# Shaping a minibinder for the hydrogen peroxide-inducible activator

The target is the hydrogen peroxide-inducible activator from Bacillota.

Target sequence: MEIYQLKYVLTVAKHQNFSRAAAEVCVTPSSLSQQIKKLEDELGIILFGRTTRSVHLTPAGIEFVENAKKIMQNIDGINTAMQKYVIGESGQIFIGNTPALGAYSITSLIAEFQKTYPKISLDFHEAECFDLYPLLYSGKIDVAFLTAFNKYKPGKIPLESYPLVNDEIVLITSTSHPFAARGAIDLREAAQEMFICFSRASGLFLDTLEACKRAGFEPKFGYNTQYTDTCLGLVAEGMGIAMLSARTIMAAPRKNIAIVRFTPKALRTLSVVFQKKRPSPVLSNFKNFFIHWIRDCRRPPLGQPESSLP

Starting minibinder: MTIEEEFSHDIDLYVLGELADAFIKFFGGYTRANIDRAIDILAEAFGPDYADHLERVREFFYRQ

Predicted complex (target, then binder):
Amino acid sequence: MEIYQLKYVLTVAKHQNFSRAAAEVCVTPSSLSQQIKKLEDELGIILFGRTTRSVHLTPAGIEFVENAKKIMQNIDGINTAMQKYVIGESGQIFIGNTPALGAYSITSLIAEFQKTYPKISLDFHEAECFDLYPLLYSGKIDVAFLTAFNKYKPGKIPLESYPLVNDEIVLITSTSHPFAARGAIDLREAAQEMFICFSRASGLFLDTLEACKRAGFEPKFGYNTQYTDTCLGLVAEGMGIAMLSARTIMAAPRKNIAIVRFTPKALRTLSVVFQKKRPSPVLSNFKNFFIHWIRDCRRPPLGQPESSLP
Amino acid sequence: MTIEEEFSHDIDLYVLGELADAFIKFFGGYTRANIDRAIDILAEAFGPDYADHLERVREFFYRQ
């Protein structure tokens, strides 16, 4: 039994599709299928049942996947432990981030990295999403945490992007607004409402424009602000409605503000973004830490979706 | 006139306008040389399908 066979099984289980799994692990579908069949023959069991249209785990496959995940975590633990003996245990990383980073609990993940690499200095540079691109392009920052640009990554920009955290964009209204009693609306119902937006450089302004365009209308903007507290105050007084991150508003609920979900849903993703050039040893350790966390640790347990909010 | 006022009707124009503005500021100000440099970077990154968008963004910044 080989480590790459464990990874193949986990990837097929993830996609429930041999062709998609093969693409992820950079092999042909026939090669992937042969390696899994070889593993099944060695074990004397069937891990996947399939028809012409579906792939599913057998009961043995489910137990195999649970144990394979633990094995892969222990392998990553060896790699992490060995990094302190590799060149790149000391130095400096310049991190660019948006003001909203704390709402995504990414600071806890960065703290775990610091425990593994206590001699690496982390420098944070806070800026709006659009302003982080020249800093990253020039090398003034080594890595960025971004939300607004994920949708506009043509293949010619020399950047690598790795999704970390999903979030939902919601409407906020006064508790007196007719939408407040609805809990959820079709966003087209808001076409005649006055919207309060954040500054033009804000990722929330872009999210608002995209959501309203998908619903078939252009929003009417009455007020601009750079501050969440000002936005919440105007909304509470009935001066307009706004879009906000569900993570942000639920972390600090307000008495006179109602949260209103809408269709079609507007999702945002916080990503970690690097240049497509060879990283320094220090940056390589940082990048590998996040890649391993995304692939092996980030996956929710069965029945607990990543972006589920109360 | 702001980028929001000029371009909010077209998501691609808005995004390219904000990216151009960020690069122009990073290069040190709104000179024609810096505007052209920012547009050239974006043209290389986004390709010829966005050439008309980028010329509209260039003209917007020239008027400022």
């Amino acid at each position: 039994m080989e480590i790459y066979q464990l990874k193949y099984v986990l990837t097929v289980a993830k996609h429930q599709n041999f062709s998609r799994a093969a693409a992820e692990v950079c092999v042909t579908p026939s090669s992937l299928s042969q390696q899994i069949k070889k593993l099944e023959d060695e074990l004397g069991i069937i891990l996947f049942g399939r028809t012409t249209r579906s792939v599913h785990l057998t009961p043995a496959g489910i137990e195999f996947v649970e144990n394979a995940k633990k094995i892969m975590q222990n392998i990553d633990g060896i790699n992490t432990a060995m990094q302190k003996y590799v060149i790149g245990e000391s130095g400096q990383i310049f991190i660019g981030n948006t003001p909203a980073l704390g709402a995504y609990s990414i600071t806890s993940l960065i703290a775990e990295f610091q425990k593994t690499y206590p001699k690496i200095s982390l420098d944070f540079h806070e800026a709006e999403c659009f302003d982080l691109y020249p800093l990253l392009y020039s090398g003034k920052i080594d890595v960025a945490f971004l939300t607004a640009f994920n949708k506009y990554k043509p293949g010619k920009i020399p950047l690598e992007s790795y999704p970390l955290v999903n979030d939902e964009i919601v409407l906020i209204t006064s508790t007196s607004h007719p939408f407040a009693a609805r809990g959820a609306i079709d966003l087209r119902e808001a076409a005649q409402e006055m919207f309060i937006c954040f500054s033009r450089a804000s990722g929330l302004f872009l999210d608002t424009l995209e959501a309203c365009k998908r619903a078939g209308f252009e929003p009417k903007f009455g007020y601009n602000t750079q501050y969440t507290d000002t936005c919440l105050g105007l909304v509470a007084e009935g001066m307009g409605i706004a879009m906000l991150s569900a993570r942000t508003i639920m972390a600090a609920p307000r008495k006179n503000i109602a949260i209103v979900r809408f269709t079609p849903k507007a999702l945002r993703t916080l990503s970690v973004v690097f240049q497509k050039k060879r990283p320094s040893p220090v940056l390589s350790n940082f990048k590998n830490f996040f890649i391993h966390w995304i692939r092996d640790c980030r996956r929710p347990p069965l029945g607990q979706p990543e972006s589920s909010l109360p | 006139m702001t980028i929001e006022e000029e371009f909010s009707h077209d998501i691609d124009l808005y995004v390219l306008g904000e990216l151009a503005d960020a690069f122009i500021k990073f290069f040190g100000g709104y000179t024609r040389a810096n505007i052209d440099r920012a547009i050239d970077i974006l043209a290389e990154a986004f390709g010829p399908d966005y050439a008309d968008h980028l010329e509209r963004v260039r003209e917007f910044f020239y008027r400022q």

All structures and binding changes described here are computed predictions, not laboratory measurements.

## Isoleucines on helices 3 and 2

Round 1 tries I41->L in the binder's third helix, where isoleucine rests against target Y137. Relative to the parent, meaning the best design so far, the mutation makes an equivalent predicted binder and is not kept. Leucine also meets Y137, which suggests that either branching pattern suits this hydrophobic contact.

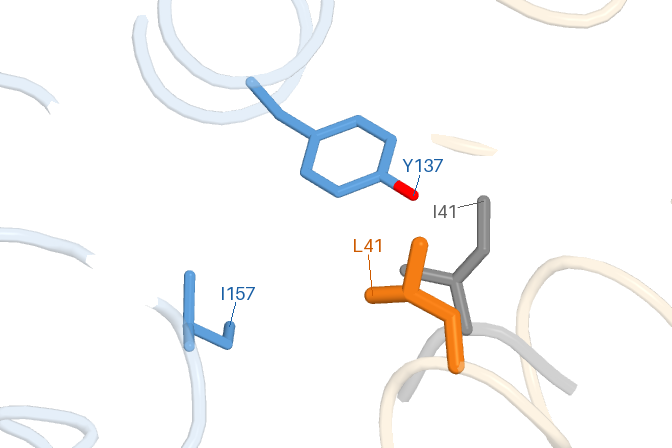
I41->L beside target Y137 and I157, with the old side chain in gray, the new one in orange and target residues in blue. The close-ups each come from a single predicted structure, whose polar contacts are dashed; the text follows the consensus of the predictions, so the two can differ.

Round 2 makes I11->Y in helix 2, replacing a side chain that contacts target Y152, L209 and E210. This leaves a weaker predicted binder, so isoleucine stays. The tyrosine keeps target Y152, reaches K151 and L206, and hydrogen bonds to E210, but loses L209. The new contacts may not repay the loss of a compact aliphatic fit against that leucine.

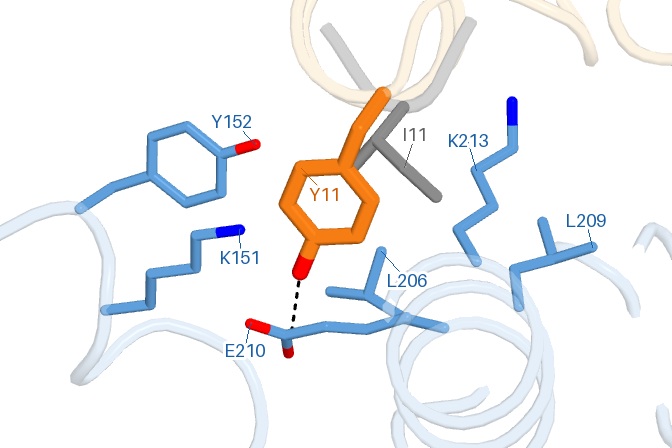
I11->Y among target K151, Y152, L206, L209, E210 and K213.

## The first loop and binder position 23

Round 3 introduces S8->G in the loop after helix 1, where serine lies against target L209. Benchmarked against the parent, the variant ranks higher for predicted binding and becomes the new parent. Glycine only grazes L209, so added contact does not explain the gain. It can adopt backbone angles that other residues find costly, which may help the loop position the neighboring helices.

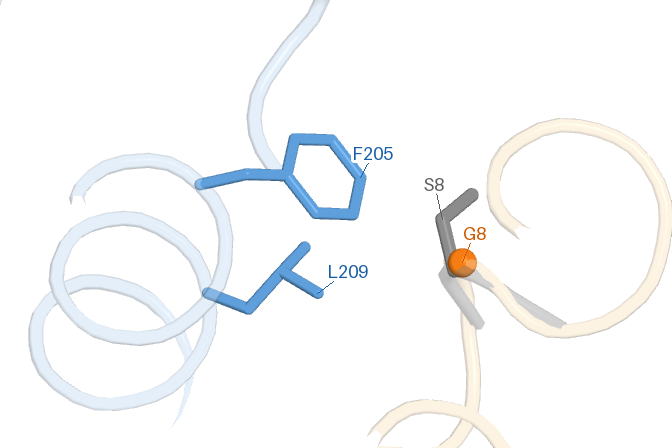
S8->G near target F205 and L209, with the old binder laid onto the new pose.

Round 4 tests F23->A in helix 2, where the phenyl ring sits against target Y133, P134 and Y137. The mutation makes a far poorer predicted binder than the parent and is dropped. The variant cannot be placed reliably on the target, so its contacts are unknown. A methyl group probably leaves much of this aromatic and proline surface uncovered.

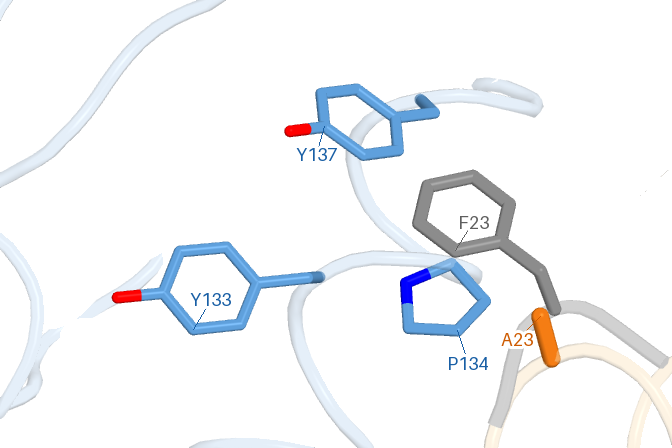
F23->A with target Y133, P134 and Y137.

Round 5 returns to the loop with H9->N, at a histidine that only brushes target E218. The result is an equally good binder in the prediction, and the parent stands. Asparagine brushes E218 too, while binder Y14 loses contact with target L206. Neither loop side chain seems to contribute much.

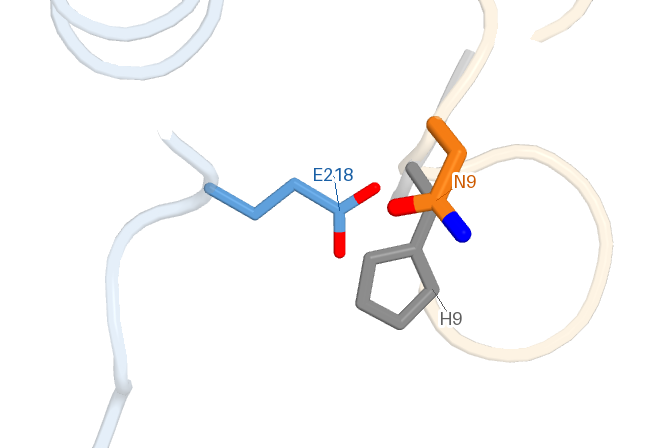
H9->N beside target E218.

Round 6 tries F23->L, exchanging the ring that covers target Y133, P134 and Y137 for a branched hydrophobic group. The variant ranks far below the parent for predicted binding and is discarded. As with alanine, no dependable binding arrangement emerges. Hydrophobicity alone appears insufficient here, and the patch probably needs the size or flat face of phenylalanine.

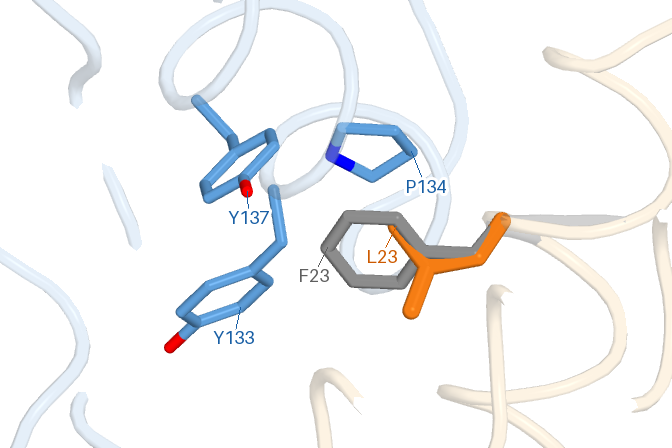
F23->L with target Y133, P134 and Y137, the variant laid onto the parent's pose.

Round 7 makes G8->E, at the loop glycine that lightly touches target L209. Relative to the parent, this makes a much poorer predicted binder, and glycine stays. The glutamate finds no consistent partner on the target, although binder E4 gains a salt bridge with target R200. With glycine ahead of both serine and glutamate, the loop seems to favor backbone freedom or minimal bulk.

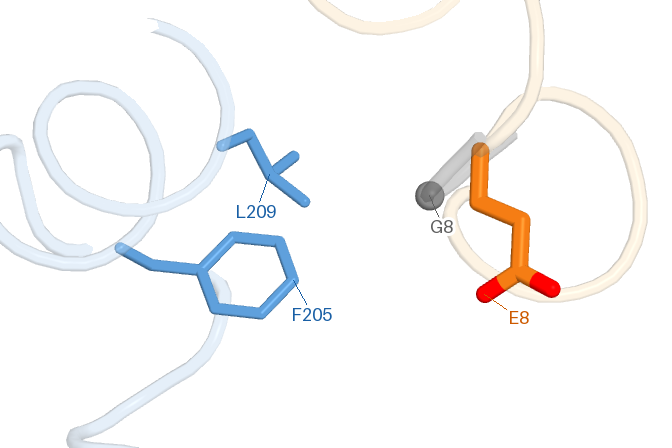
G8->E near target F205 and L209.

## Helix 2 opposite target F130

Round 8 tests L19->F, at a leucine nestled against target F130 and Y133. It leaves the design a weaker predicted binder and is set aside. Phenylalanine touches the same two rings, while binder Y14 loses target L206. The larger side chain may nudge the helix out of place without finding a new partner.

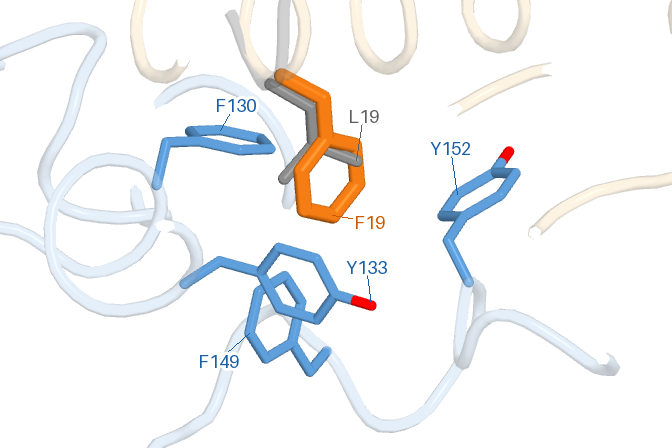
L19->F among target F130, Y133, F149 and Y152.

Round 9 introduces Y14->V, where the parent's tyrosine contacts target F130, F205 and L206. The variant ranks level with the parent for predicted binding, so tyrosine remains. Valine manages only a glancing contact with F205. The contacts do not explain why so much packing can go at no apparent cost.

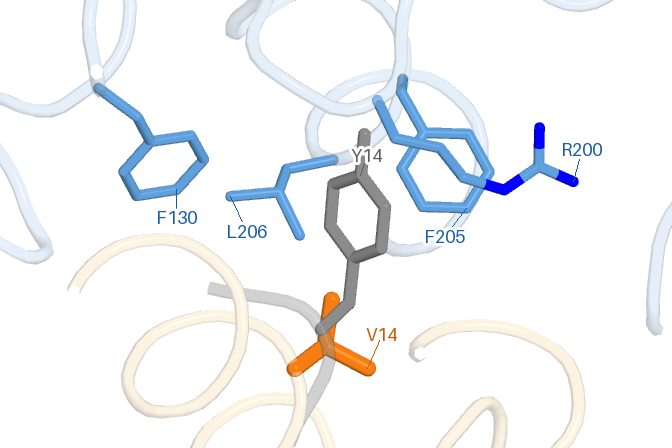
Y14->V with target F130, R200, F205 and L206.

Round 10 makes E18->Q, at a glutamate that lies against target F130 and R200 and forms a salt bridge with the arginine. The mutation makes a better predicted binder than the parent and is carried forward alongside G8. Glutamine keeps the F130 contact, and target R200 now pairs with binder E4.

A neutral amide may be easier to bury beside a phenyl ring than a carboxylate, which holds tightly to water. The E4 salt bridge is a less convincing explanation by itself, since it also appears with G8->E.

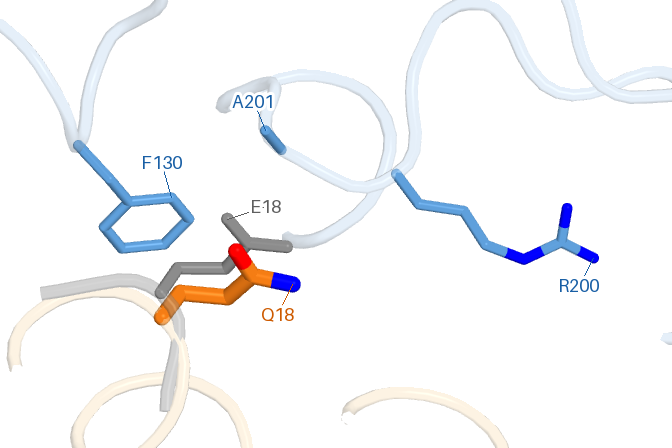
E18->Q beside target F130, R200 and A201.

Round 11 applies L19->F to this new parent, whose leucine touches target F130, Y133 and F149. It leaves a weaker predicted binder, and leucine is retained. The ring keeps F130 and Y133 but loses F149. Elsewhere, binder I11 gains target K213 and binder D12 loses target Y152. The same outcome in two backgrounds suggests that leucine's shape fits this site better.

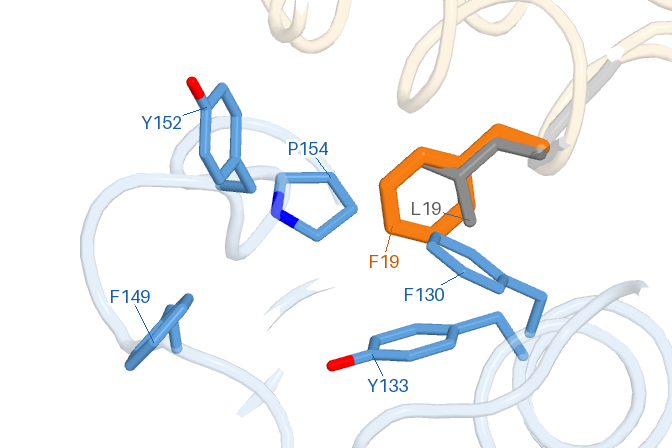
L19->F among target F130, Y133, F149, Y152 and P154.

## Helix contacts near target F205 and L206

Round 12 tries E4->Y in helix 1, where glutamate contacts target R200 and F205 and holds the salt bridge to R200. Benchmarked against the parent, the variant ranks higher for predicted binding and takes its place. Tyrosine gives up R200 and settles against target F205, L209 and F221. Binder Q18 gains a hydrogen bond to the backbone of target R200, while binder D12 loses target Y152. Covering this hydrophobic patch with a ring is plausibly worth more than the charge pair.

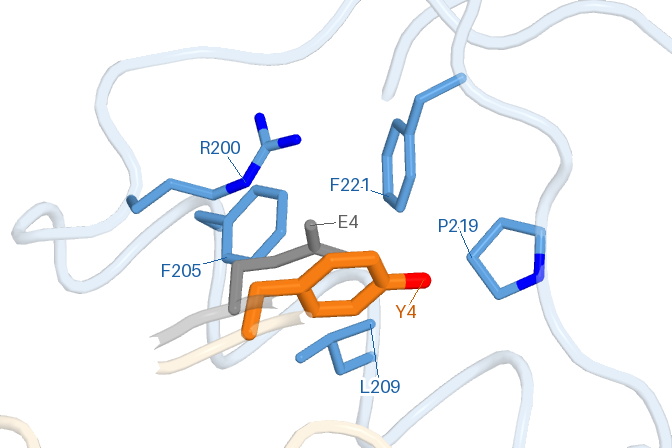
E4->Y with target R200, F205, L209, P219 and F221.

Round 13 tests V15->A in helix 2, at a valine touching target F130, Y152 and L206. This makes a predicted binder equivalent to the parent, so valine stays. Alanine loses L206 but still reaches F130 and Y152, which may be all this position needs.

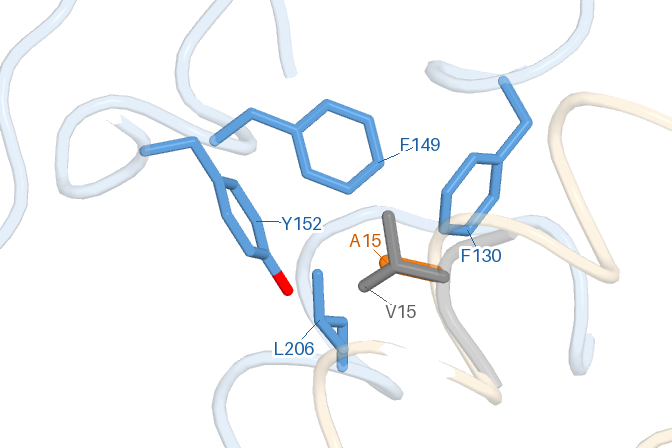
V15->A among target F130, F149, Y152 and L206.

## The target loops around I157 and E218

Round 14 makes A45->L in helix 3, where alanine rests on target I157 and shares a backbone-to-backbone hydrogen bond with target G155. The mutation leaves an equally good predicted binder and is not adopted. Leucine contacts target I157 and P158, and binder D12 and Y50 both gain target Y152. However, the G155 bond disappears, as does the bond from binder Q18 to target R200. The gains and losses may simply cancel.

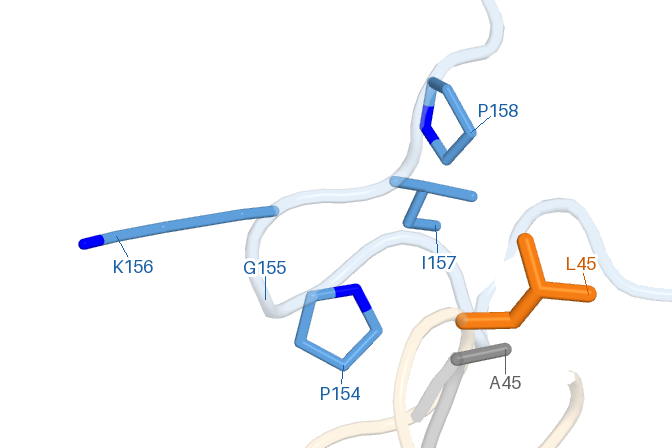
A45->L beside target P154, G155, K156, I157 and P158.

Round 15 tries H9->M, at the loop histidine that skims target K213 and E218. The variant ranks about equally with the parent for predicted binding, and histidine remains. Methionine lies against target L209, C212, K213, E218 and P219, with a backbone hydrogen bond to K213, and binder Y4 gains a hydrogen bond to target E218. The richer contacts do not explain the tie, though ordering a flexible side chain on a loop could offset their benefit.

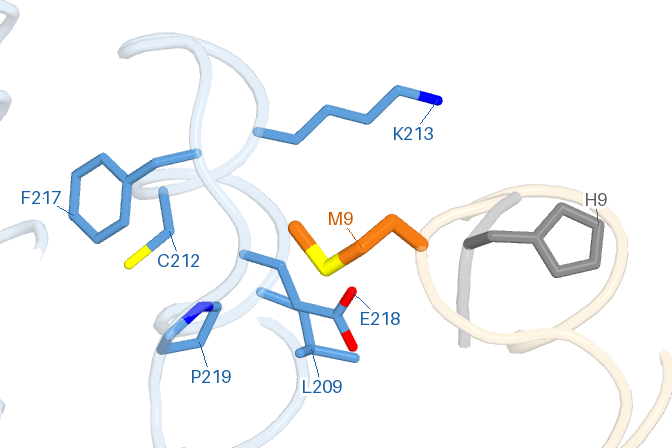
H9->M among target L209, C212, K213, F217, E218 and P219.

## What this target wants from a binder

The best design carries E4->Y/S8->G/E18->Q. It ranks far above the starting minibinder for predicted binding, and its interface is modelled with confidence.

Final sequence: MTIYEEFGHDIDLYVLGQLADAFIKFFGGYTRANIDRAIDILAEAFGPDYADHLERVREFFYRQ

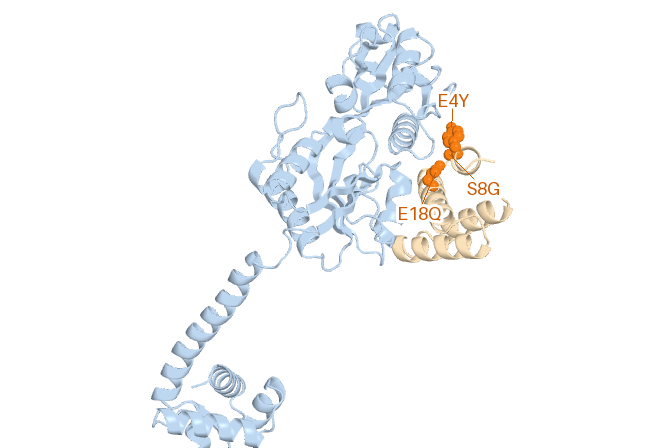
The whole final complex, with the target in pale blue, the binder in pale orange and side chains that differ from the start as orange spheres.

The predictions favor an interface carried by binder helix 2: phenylalanine at 23 against target Y133, P134 and Y137, leucine at 19 against target F130 and Y133, and isoleucine at 11 against target L209. They also favor neutral glutamine at binder position 18, glycine at 8 in the loop, and tyrosine at 4 over target F205, L209 and F221. Binder K25 pairs with target D131, and binder F26 covers target P134, L135, S138 and K140, but neither is tested by mutation.

The binder changes to avoid, on these predictions, are shrinking F23, putting glutamate at 8, and forcing in tyrosine at 11 or phenylalanine at 19. Binder positions 9, 14, 15, 41 and 45 tolerate the substitutions tried without benefiting from them. For this target, a suitable shape and charge at a few positions appear to matter more than simply adding contacts.